Side-chain substitutions in a nanobody directed at a nucleotidyltransferase domain

The target is a nucleotidyltransferase domain-containing protein from Eggerthellaceae, and the sequence used may represent a single domain of it.

Target sequence: MQGNRFQGKGAAMTNADDIGKALAEIAPRYGIAKAFLFGSYARGEQTESSDIDLVIDLERPLGFKRSELYEALESRLGHKVDLVFGAGQLYAPVRERFDVDKVVVYAT

The binder is a 125-residue nanobody with the starting sequence: QVQLQESGGGLVQAGGSLRLSCAASGGTFRLKVMGWFRQAPGKEREFVAASLKSFDSTYYADSVRGRFTISRDNAKNTVYLEMNSLKPEDTAVYYCAASSLYVNPGGSPGNFDFWGQGTQVTVSS

Structure prediction before any mutation:
Amino acid sequence: MQGNRFQGKGAAMTNADDIGKALAEIAPRYGIAKAFLFGSYARGEQTESSDIDLVIDLERPLGFKRSELYEALESRLGHKVDLVFGAGQLYAPVRERFDVDKVVVYAT
Amino acid sequence: QVQLQESGGGLVQAGGSLRLSCAASGGTFRLKVMGWFRQAPGKEREFVAASLKSFDSTYYADSVRGRFTISRDNAKNTVYLEMNSLKPEDTAVYYCAASSLYVNPGGSPGNFDFWGQGTQVTVSS
């Protein structure tokens, strides 16, 4: 457990380790192969109001389960989640920033 | 369903200023790009400006760079366009546009999923 806390501010601040634990519990049900954190959470700059930004690599299409996945993650983490399904959906300048910032938080 | 509502258009003299607002509503949407297009009579809809949510990035058409400023209030799901040093050539219907994906903001209007009804800006000489 030691070394997984990267924030000395506020005992309740959600971090990348917390997000990884949530994904480990939830992701297998949805065919998620990998998940990457980016944005403020990946940089350790998040606030209480920050959305959790994730790129999700799927083994199979979600179909009608996209809303269910959002709800499961948001309920478990207590924050809004923004999901991008595959880095290929990011236009090139955004993908370049993603590649600099990204943190792997789940992988099978 | 995401709905976009523009406000702030009107008639202004050349050299003047206007501020447009666009509020997004419609449940649990996750808008990643919000911006503005415009269409003058007889012309195609053209890109004006856009704001990306996660990277604090803004983009402008060359014709408005330095005169227009886009800003975004993520808590209110609202984007603003401050238009300064207006010219008669800026006369158009201005449309708010949004996407739930990180699309090329300066690309085709077809990259955007959601559109407002438009607000008229008229700049008199």

The site combines several structural elements of the target. Strands supply Asp53 and Val81 to Val84, loops supply Phe38, Gly39, Asp51, Leu90 and Tyr91, and helices add, among others, Arg66, Tyr70, Glu74, Val94, Arg97 and Asp101. Numbering runs sequentially along each chain and follows no antibody scheme.

All structures and outcomes here are computed predictions, not laboratory measurements. Each design modifies, and is compared with, the best so far, termed the incumbent. The starting nanobody, which holds that role first, cannot be placed on the target with confidence.

The first design, K32L/N104F, alters the binder's CDR1 and CDR3 loops and ranks lower than the incumbent. A positive charge and a polar amide both give way to hydrophobic groups. Neither sequence has a reliable placement, so no particular contact or substitution can be blamed.

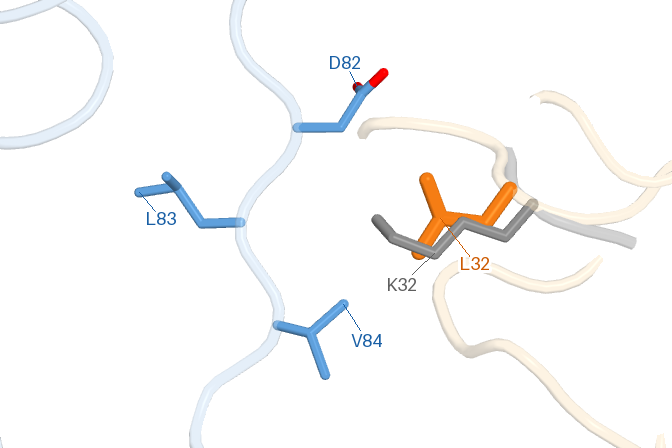
K32L near target Asp82, Leu83 and Val84, with the old side chain gray, the new one orange and target residues blue. Dashes in these pictures mark polar contacts in a single prediction; the description keeps to bonds found in a majority of the models.

With L52E, in CDR2, predicted binding is reduced. Glutamate puts a negative charge where leucine offers only hydrocarbon. That could be costly if the side chain is buried, but the binding geometry is uncertain both before and after.

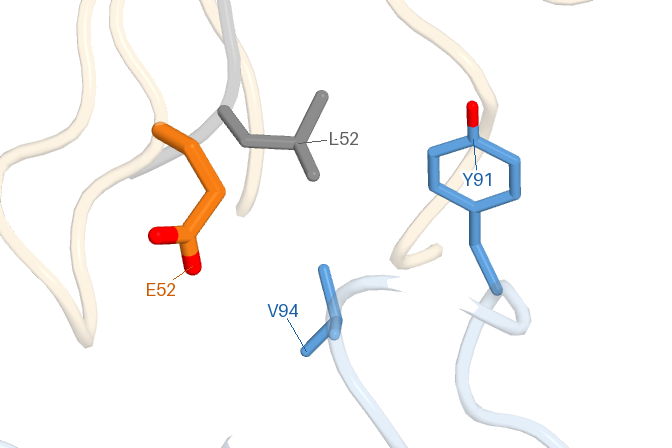
L52E shown with target Tyr91 and Val94.

Y59V/Y102D, spanning CDR2 and CDR3, ranks lower. The binder gives up two aromatic rings for a small branched group and a short acid. Less surface is available for packing, although the complex is too poorly defined to show whether this matters.

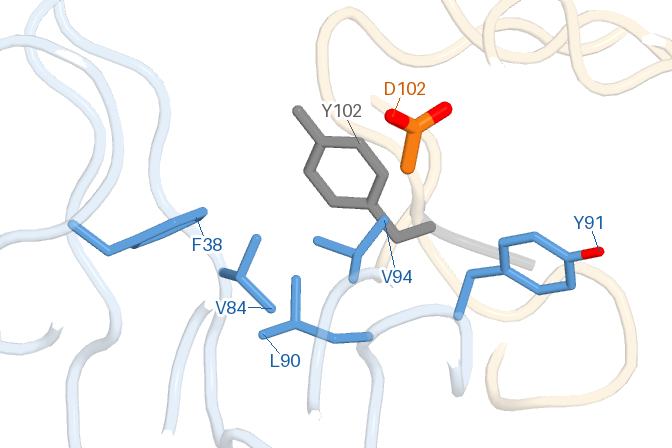
Y102D with target Phe38, Val84, Leu90, Tyr91 and Val94.

The CDR2 substitution K53Y reduces predicted binding. It exchanges a flexible, positively charged side chain for a neutral ring, removing a possible partner for target carboxylates. No trustworthy contacts are available to test that explanation.

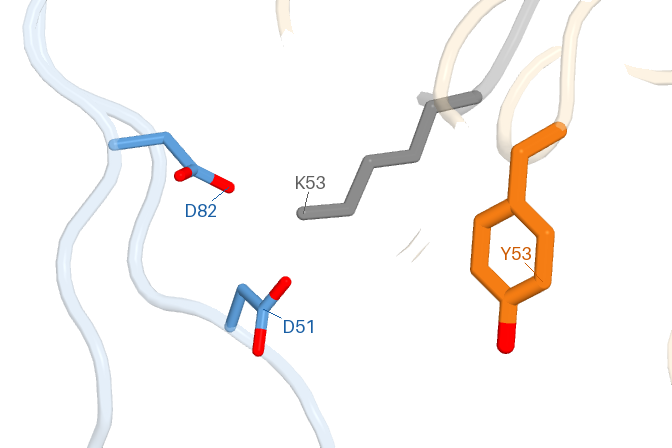
K53Y beside target Asp51 and Asp82.

For F55A, also in CDR2, the ranking is lower. Alanine trims the binder's phenylalanine to a methyl group and so sacrifices most of its hydrophobic surface. The nanobody's position remains unresolved.

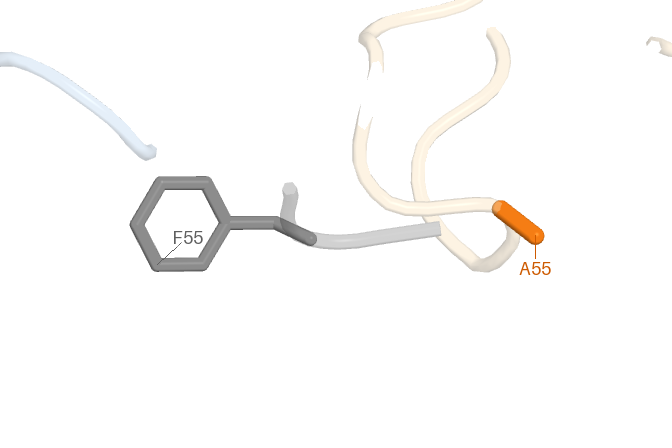
F55A with the old binder laid onto the new pose, and no target residue near enough to draw.

Y102L changes CDR3 alone, and predicted binding is reduced. Leucine keeps the binder position hydrophobic but lacks the flat ring and hydroxyl of tyrosine. Without a dependable model of either complex, the importance of each feature is unclear.

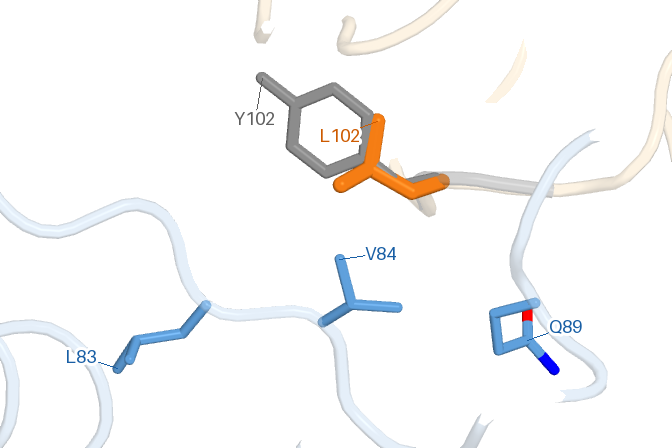
Y102L near target Leu83, Val84 and Gln89, with the old binder laid onto the new pose.

The adjacent CDR3 substitutions L101A/Y102G together rank lower. They strip two large side chains from the binder and probably make the loop more flexible. No defined interface emerges, and the starting sequence remains the incumbent.

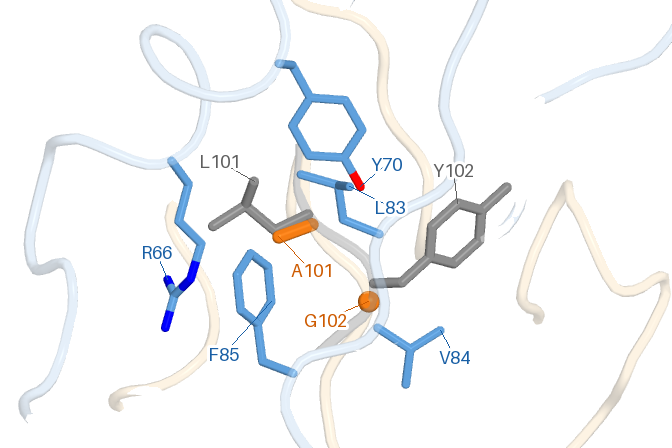
L101A/Y102G with target Arg66, Tyr70 and Leu83 to Phe85, the old binder being laid onto the new pose.

With S54T, in CDR2, predicted binding is improved, and this design becomes the incumbent. The nanobody now has a credible placement, in which its Thr54 rests against target Phe38 and hydrogen-bonds to target Asp53. Threonine keeps serine's hydroxyl and adds a methyl group, a combination that plausibly suits a spot where an acid lies beside an aromatic ring.

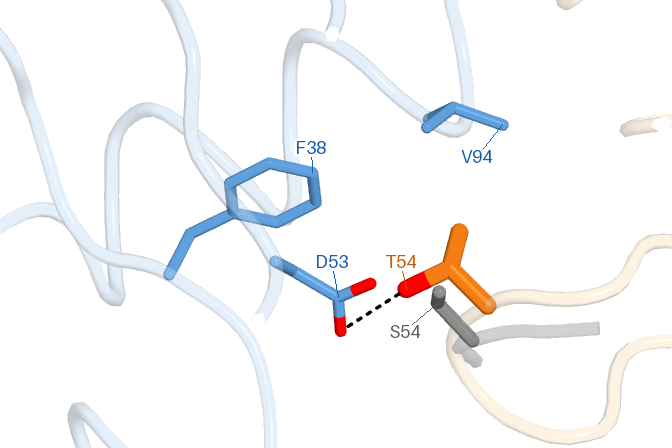
S54T with target Phe38, Asp53 and Val94.

K32R, made in CDR1 of this new incumbent, ranks far lower. The binder's Lys32 lies against target Asp82 and Val84, forming a salt bridge with Asp82 and a hydrogen bond to the backbone of Leu83. With arginine, the complex is no longer confidently modelled. Since the charge is conserved, the likely difficulty is shape: a broad guanidinium group may not fit where lysine's compact amine reaches both partners.

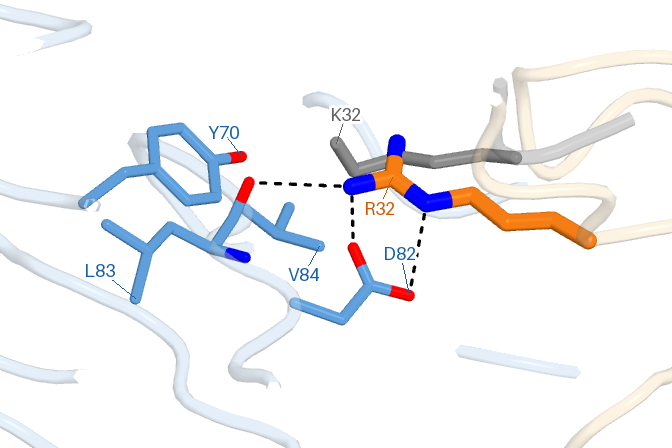
K32R with target Tyr70, Asp82, Leu83 and Val84.

Predicted binding is greatly reduced by N104G, in CDR3. The binder's Asn104 packs against target Tyr91, whereas the glycine variant has no settled orientation. Removing the side chain takes away that packing surface and may also loosen the loop.

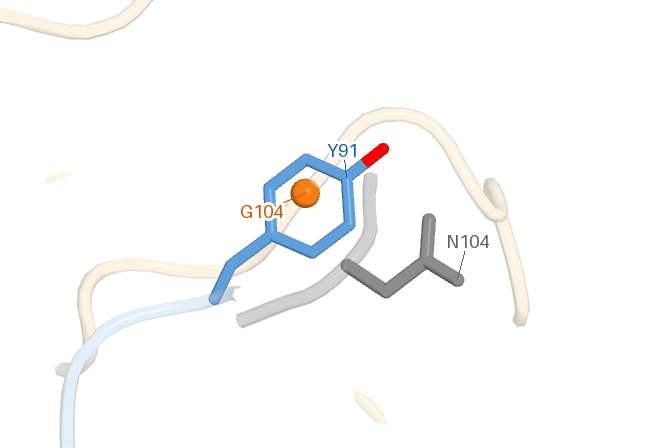
N104G and target Tyr91, with the variant laid onto the earlier design's pose.

N104V, at the same position, ranks far lower too. Valine could in principle replace the packing of binder Asn104 on target Tyr91, yet the placement again becomes uncertain. Taken with glycine, this suggests that asparagine's particular shape, polarity or backbone preference matters, something its modest contact does not explain.

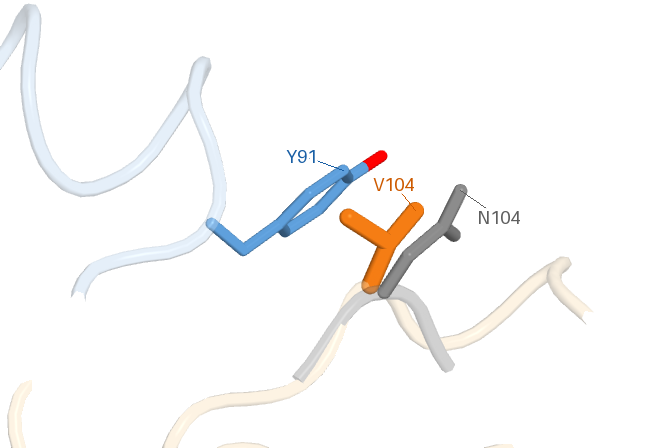
N104V and target Tyr91, with the variant laid onto the earlier design's pose.

R30L/P105Y, in CDR1 and CDR3, sharply reduces predicted binding. In the incumbent, binder Arg30 lies along target Tyr70 and forms a salt bridge with Glu74, while binder Pro105 sits against target Tyr91. The variant has no reliable interface. Leucine cannot pair with an acid and tyrosine lacks proline's backbone constraint, but the two effects cannot be separated.

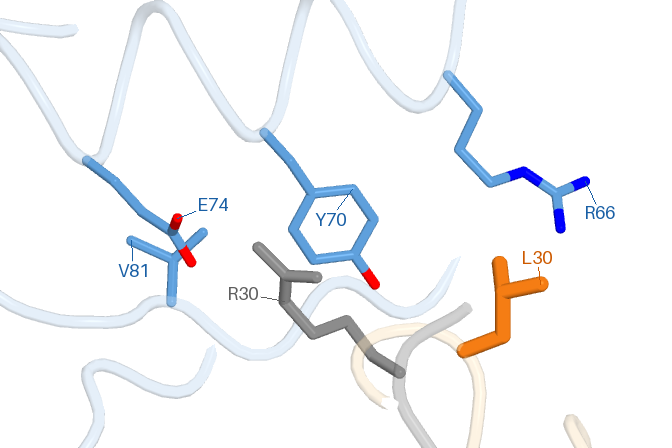
R30L near target Arg66, Tyr70, Glu74 and Val81, with the variant laid onto the earlier design's pose.

The CDR3 substitution Y102W ranks far below the incumbent. The binder's Tyr102 hydrogen-bonds to target Asp82, packs against Val84 and Leu90, and makes a backbone-to-backbone hydrogen bond with Tyr91. With tryptophan, the binding geometry is no longer well defined. Aromatic character alone appears insufficient, perhaps because the larger ring system cannot fit this surface while offering a donor to Asp82.

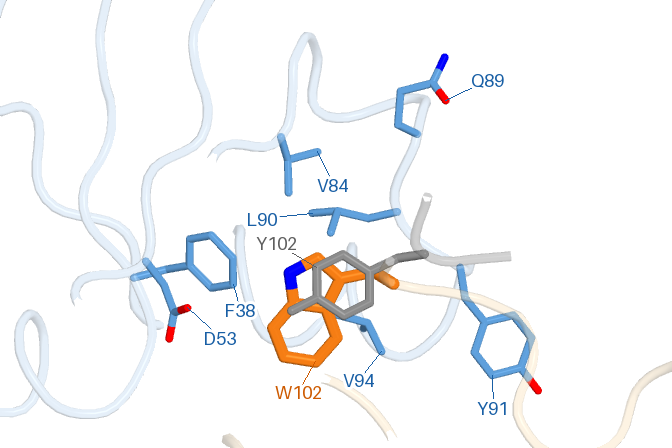
Y102W among target Phe38, Asp53, Val84, Leu90, Tyr91 and Val94.

R30P/T54S, which alters CDR1 and restores the original serine in CDR2, ranks lower. Binder Pro30 keeps the packing on target Tyr70 and also meets Asp82, but the salt bridge to Glu74 is gone. Binder Ser54 retains the hydrogen bond to target Asp53 while losing contact with Phe38. Elsewhere, binder Phe29 comes to rest on target Arg66 and Tyr70, evidently without compensating. Either substitution may contribute to the decline, although a defined complex clearly remains possible without Arg30 and Thr54.

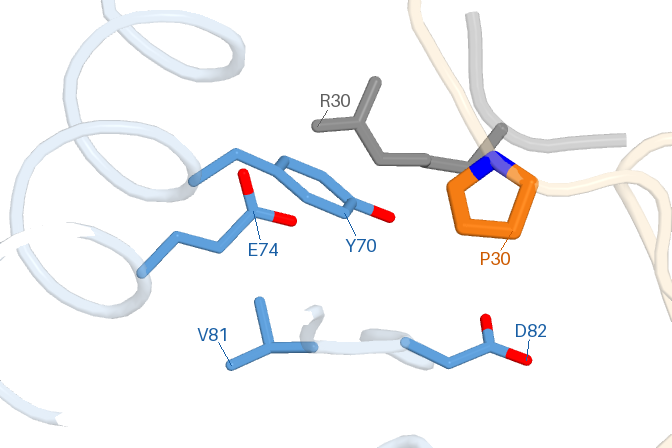
R30P with target Tyr70, Glu74, Val81 and Asp82.

F55Y, in CDR2, improves predicted binding and is carried forward alongside S54T. The binder's Phe55 packs against target Phe38, Val94 and Arg97. Tyrosine preserves these contacts, extends to Gly39 and Asp101, and forms hydrogen bonds to Asp101 and the backbone of Phe98. The added hydroxyl probably accounts for the gain, reaching polar partners while the ring keeps its hydrophobic setting.

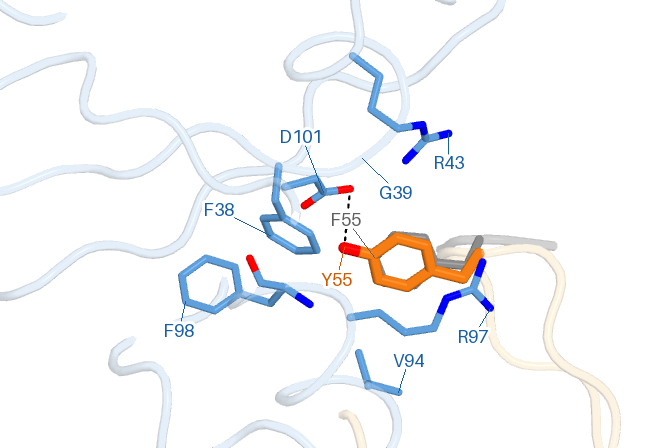
F55Y with target Phe38, Gly39, Val94, Arg97, Phe98 and Asp101.

With Y102V, in CDR3, predicted binding is greatly reduced. Binder Tyr102 engages target Asp82, Val84, Leu90 and Tyr91, whereas the valine variant cannot be positioned reliably. Valine is short and has no side-chain donor for Asp82. Every replacement tried here, whether acidic, aliphatic, larger or minimal, ranks lower, some in company with other substitutions, which suggests a need for tyrosine's combination of ring and hydroxyl.

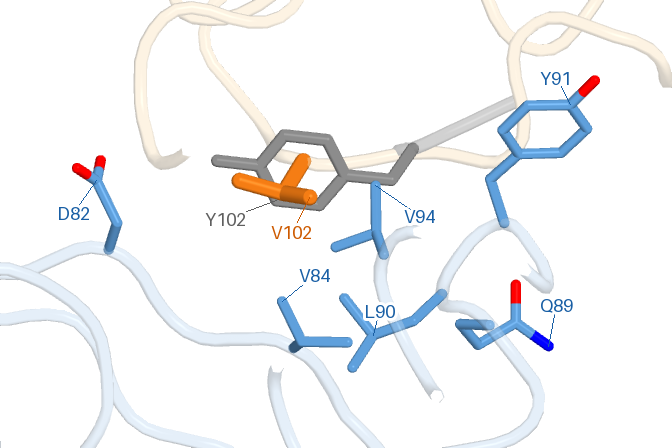
Y102V with target Asp82, Val84, Gln89, Leu90, Tyr91 and Val94.

F29Y/S57L, in CDR1 and CDR2, ranks higher and becomes the incumbent. Binder Phe29 has no consistent contact with the target, and Tyr29 only grazes target Arg66. Binder Ser57 brushes target Arg97, while the larger, hydrophobic Leu57 lightly touches both Val94 and Arg97. These marginal contacts do little to explain the gain, and neither substitution can be credited alone.

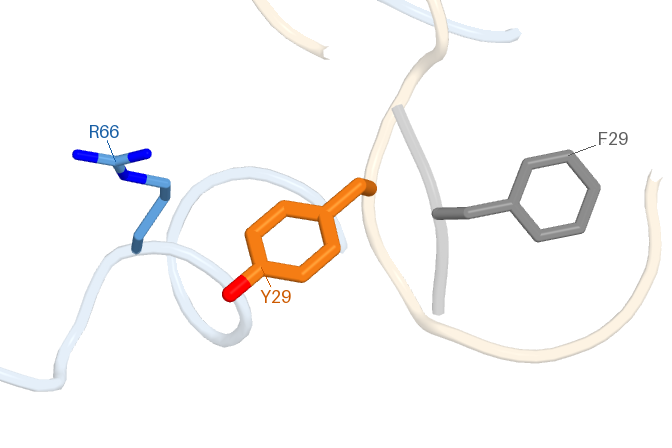
F29Y beside target Arg66.

This last design is the best overall, carrying F29Y/S54T/F55Y/S57L. It ranks far higher than the starting nanobody, and its interface is predicted with moderate confidence.

Final sequence: QVQLQESGGGLVQAGGSLRLSCAASGGTYRLKVMGWFRQAPGKEREFVAASLKTYDLTYYADSVRGRFTISRDNAKNTVYLEMNSLKPEDTAVYYCAASSLYVNPGGSPGNFDFWGQGTQVTVSS

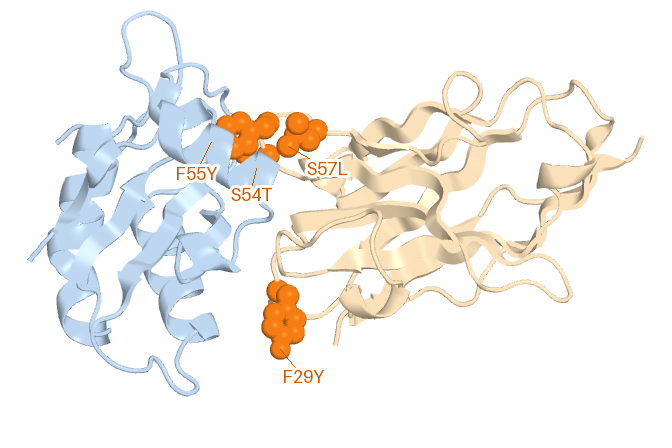
The whole final complex, with the target pale blue, the binder pale orange and side chains that differ from the start as orange spheres.

Against this target, the predictions favor a binder that gives each acidic group a partner of suitable shape. Binder Lys32 pairs with target Asp82 and also bonds to the Leu83 backbone, binder Lys53 pairs with target Asp51, and binder Arg30 pairs with target Glu74 while packing on Tyr70. Of these, lysine at position 32 has the strongest support, since even arginine ranks far lower.

They also favor side chains that pack and hydrogen-bond at once. Binder position 54 is best served by threonine, against target Phe38 and Asp53. Position 55 prefers tyrosine, reaching from target Phe38 and Val94 to Asp101, and so does position 102, which links target Asp82 with Val84 and Leu90. Binder Tyr59, Asn104 and Pro105 gather around target Tyr91, with direct evidence for keeping the asparagine. Binder Tyr29 and Leu57 are supported only as a pair.

The changes to avoid are replacing binder Lys32, Lys53, Tyr102 or Asn104, and, on weaker evidence, charging position 52 or shrinking position 55. The clearest predicted gains come from small additions, a methyl or a hydroxyl, that preserve a side chain's existing chemistry while reaching a neighboring target group.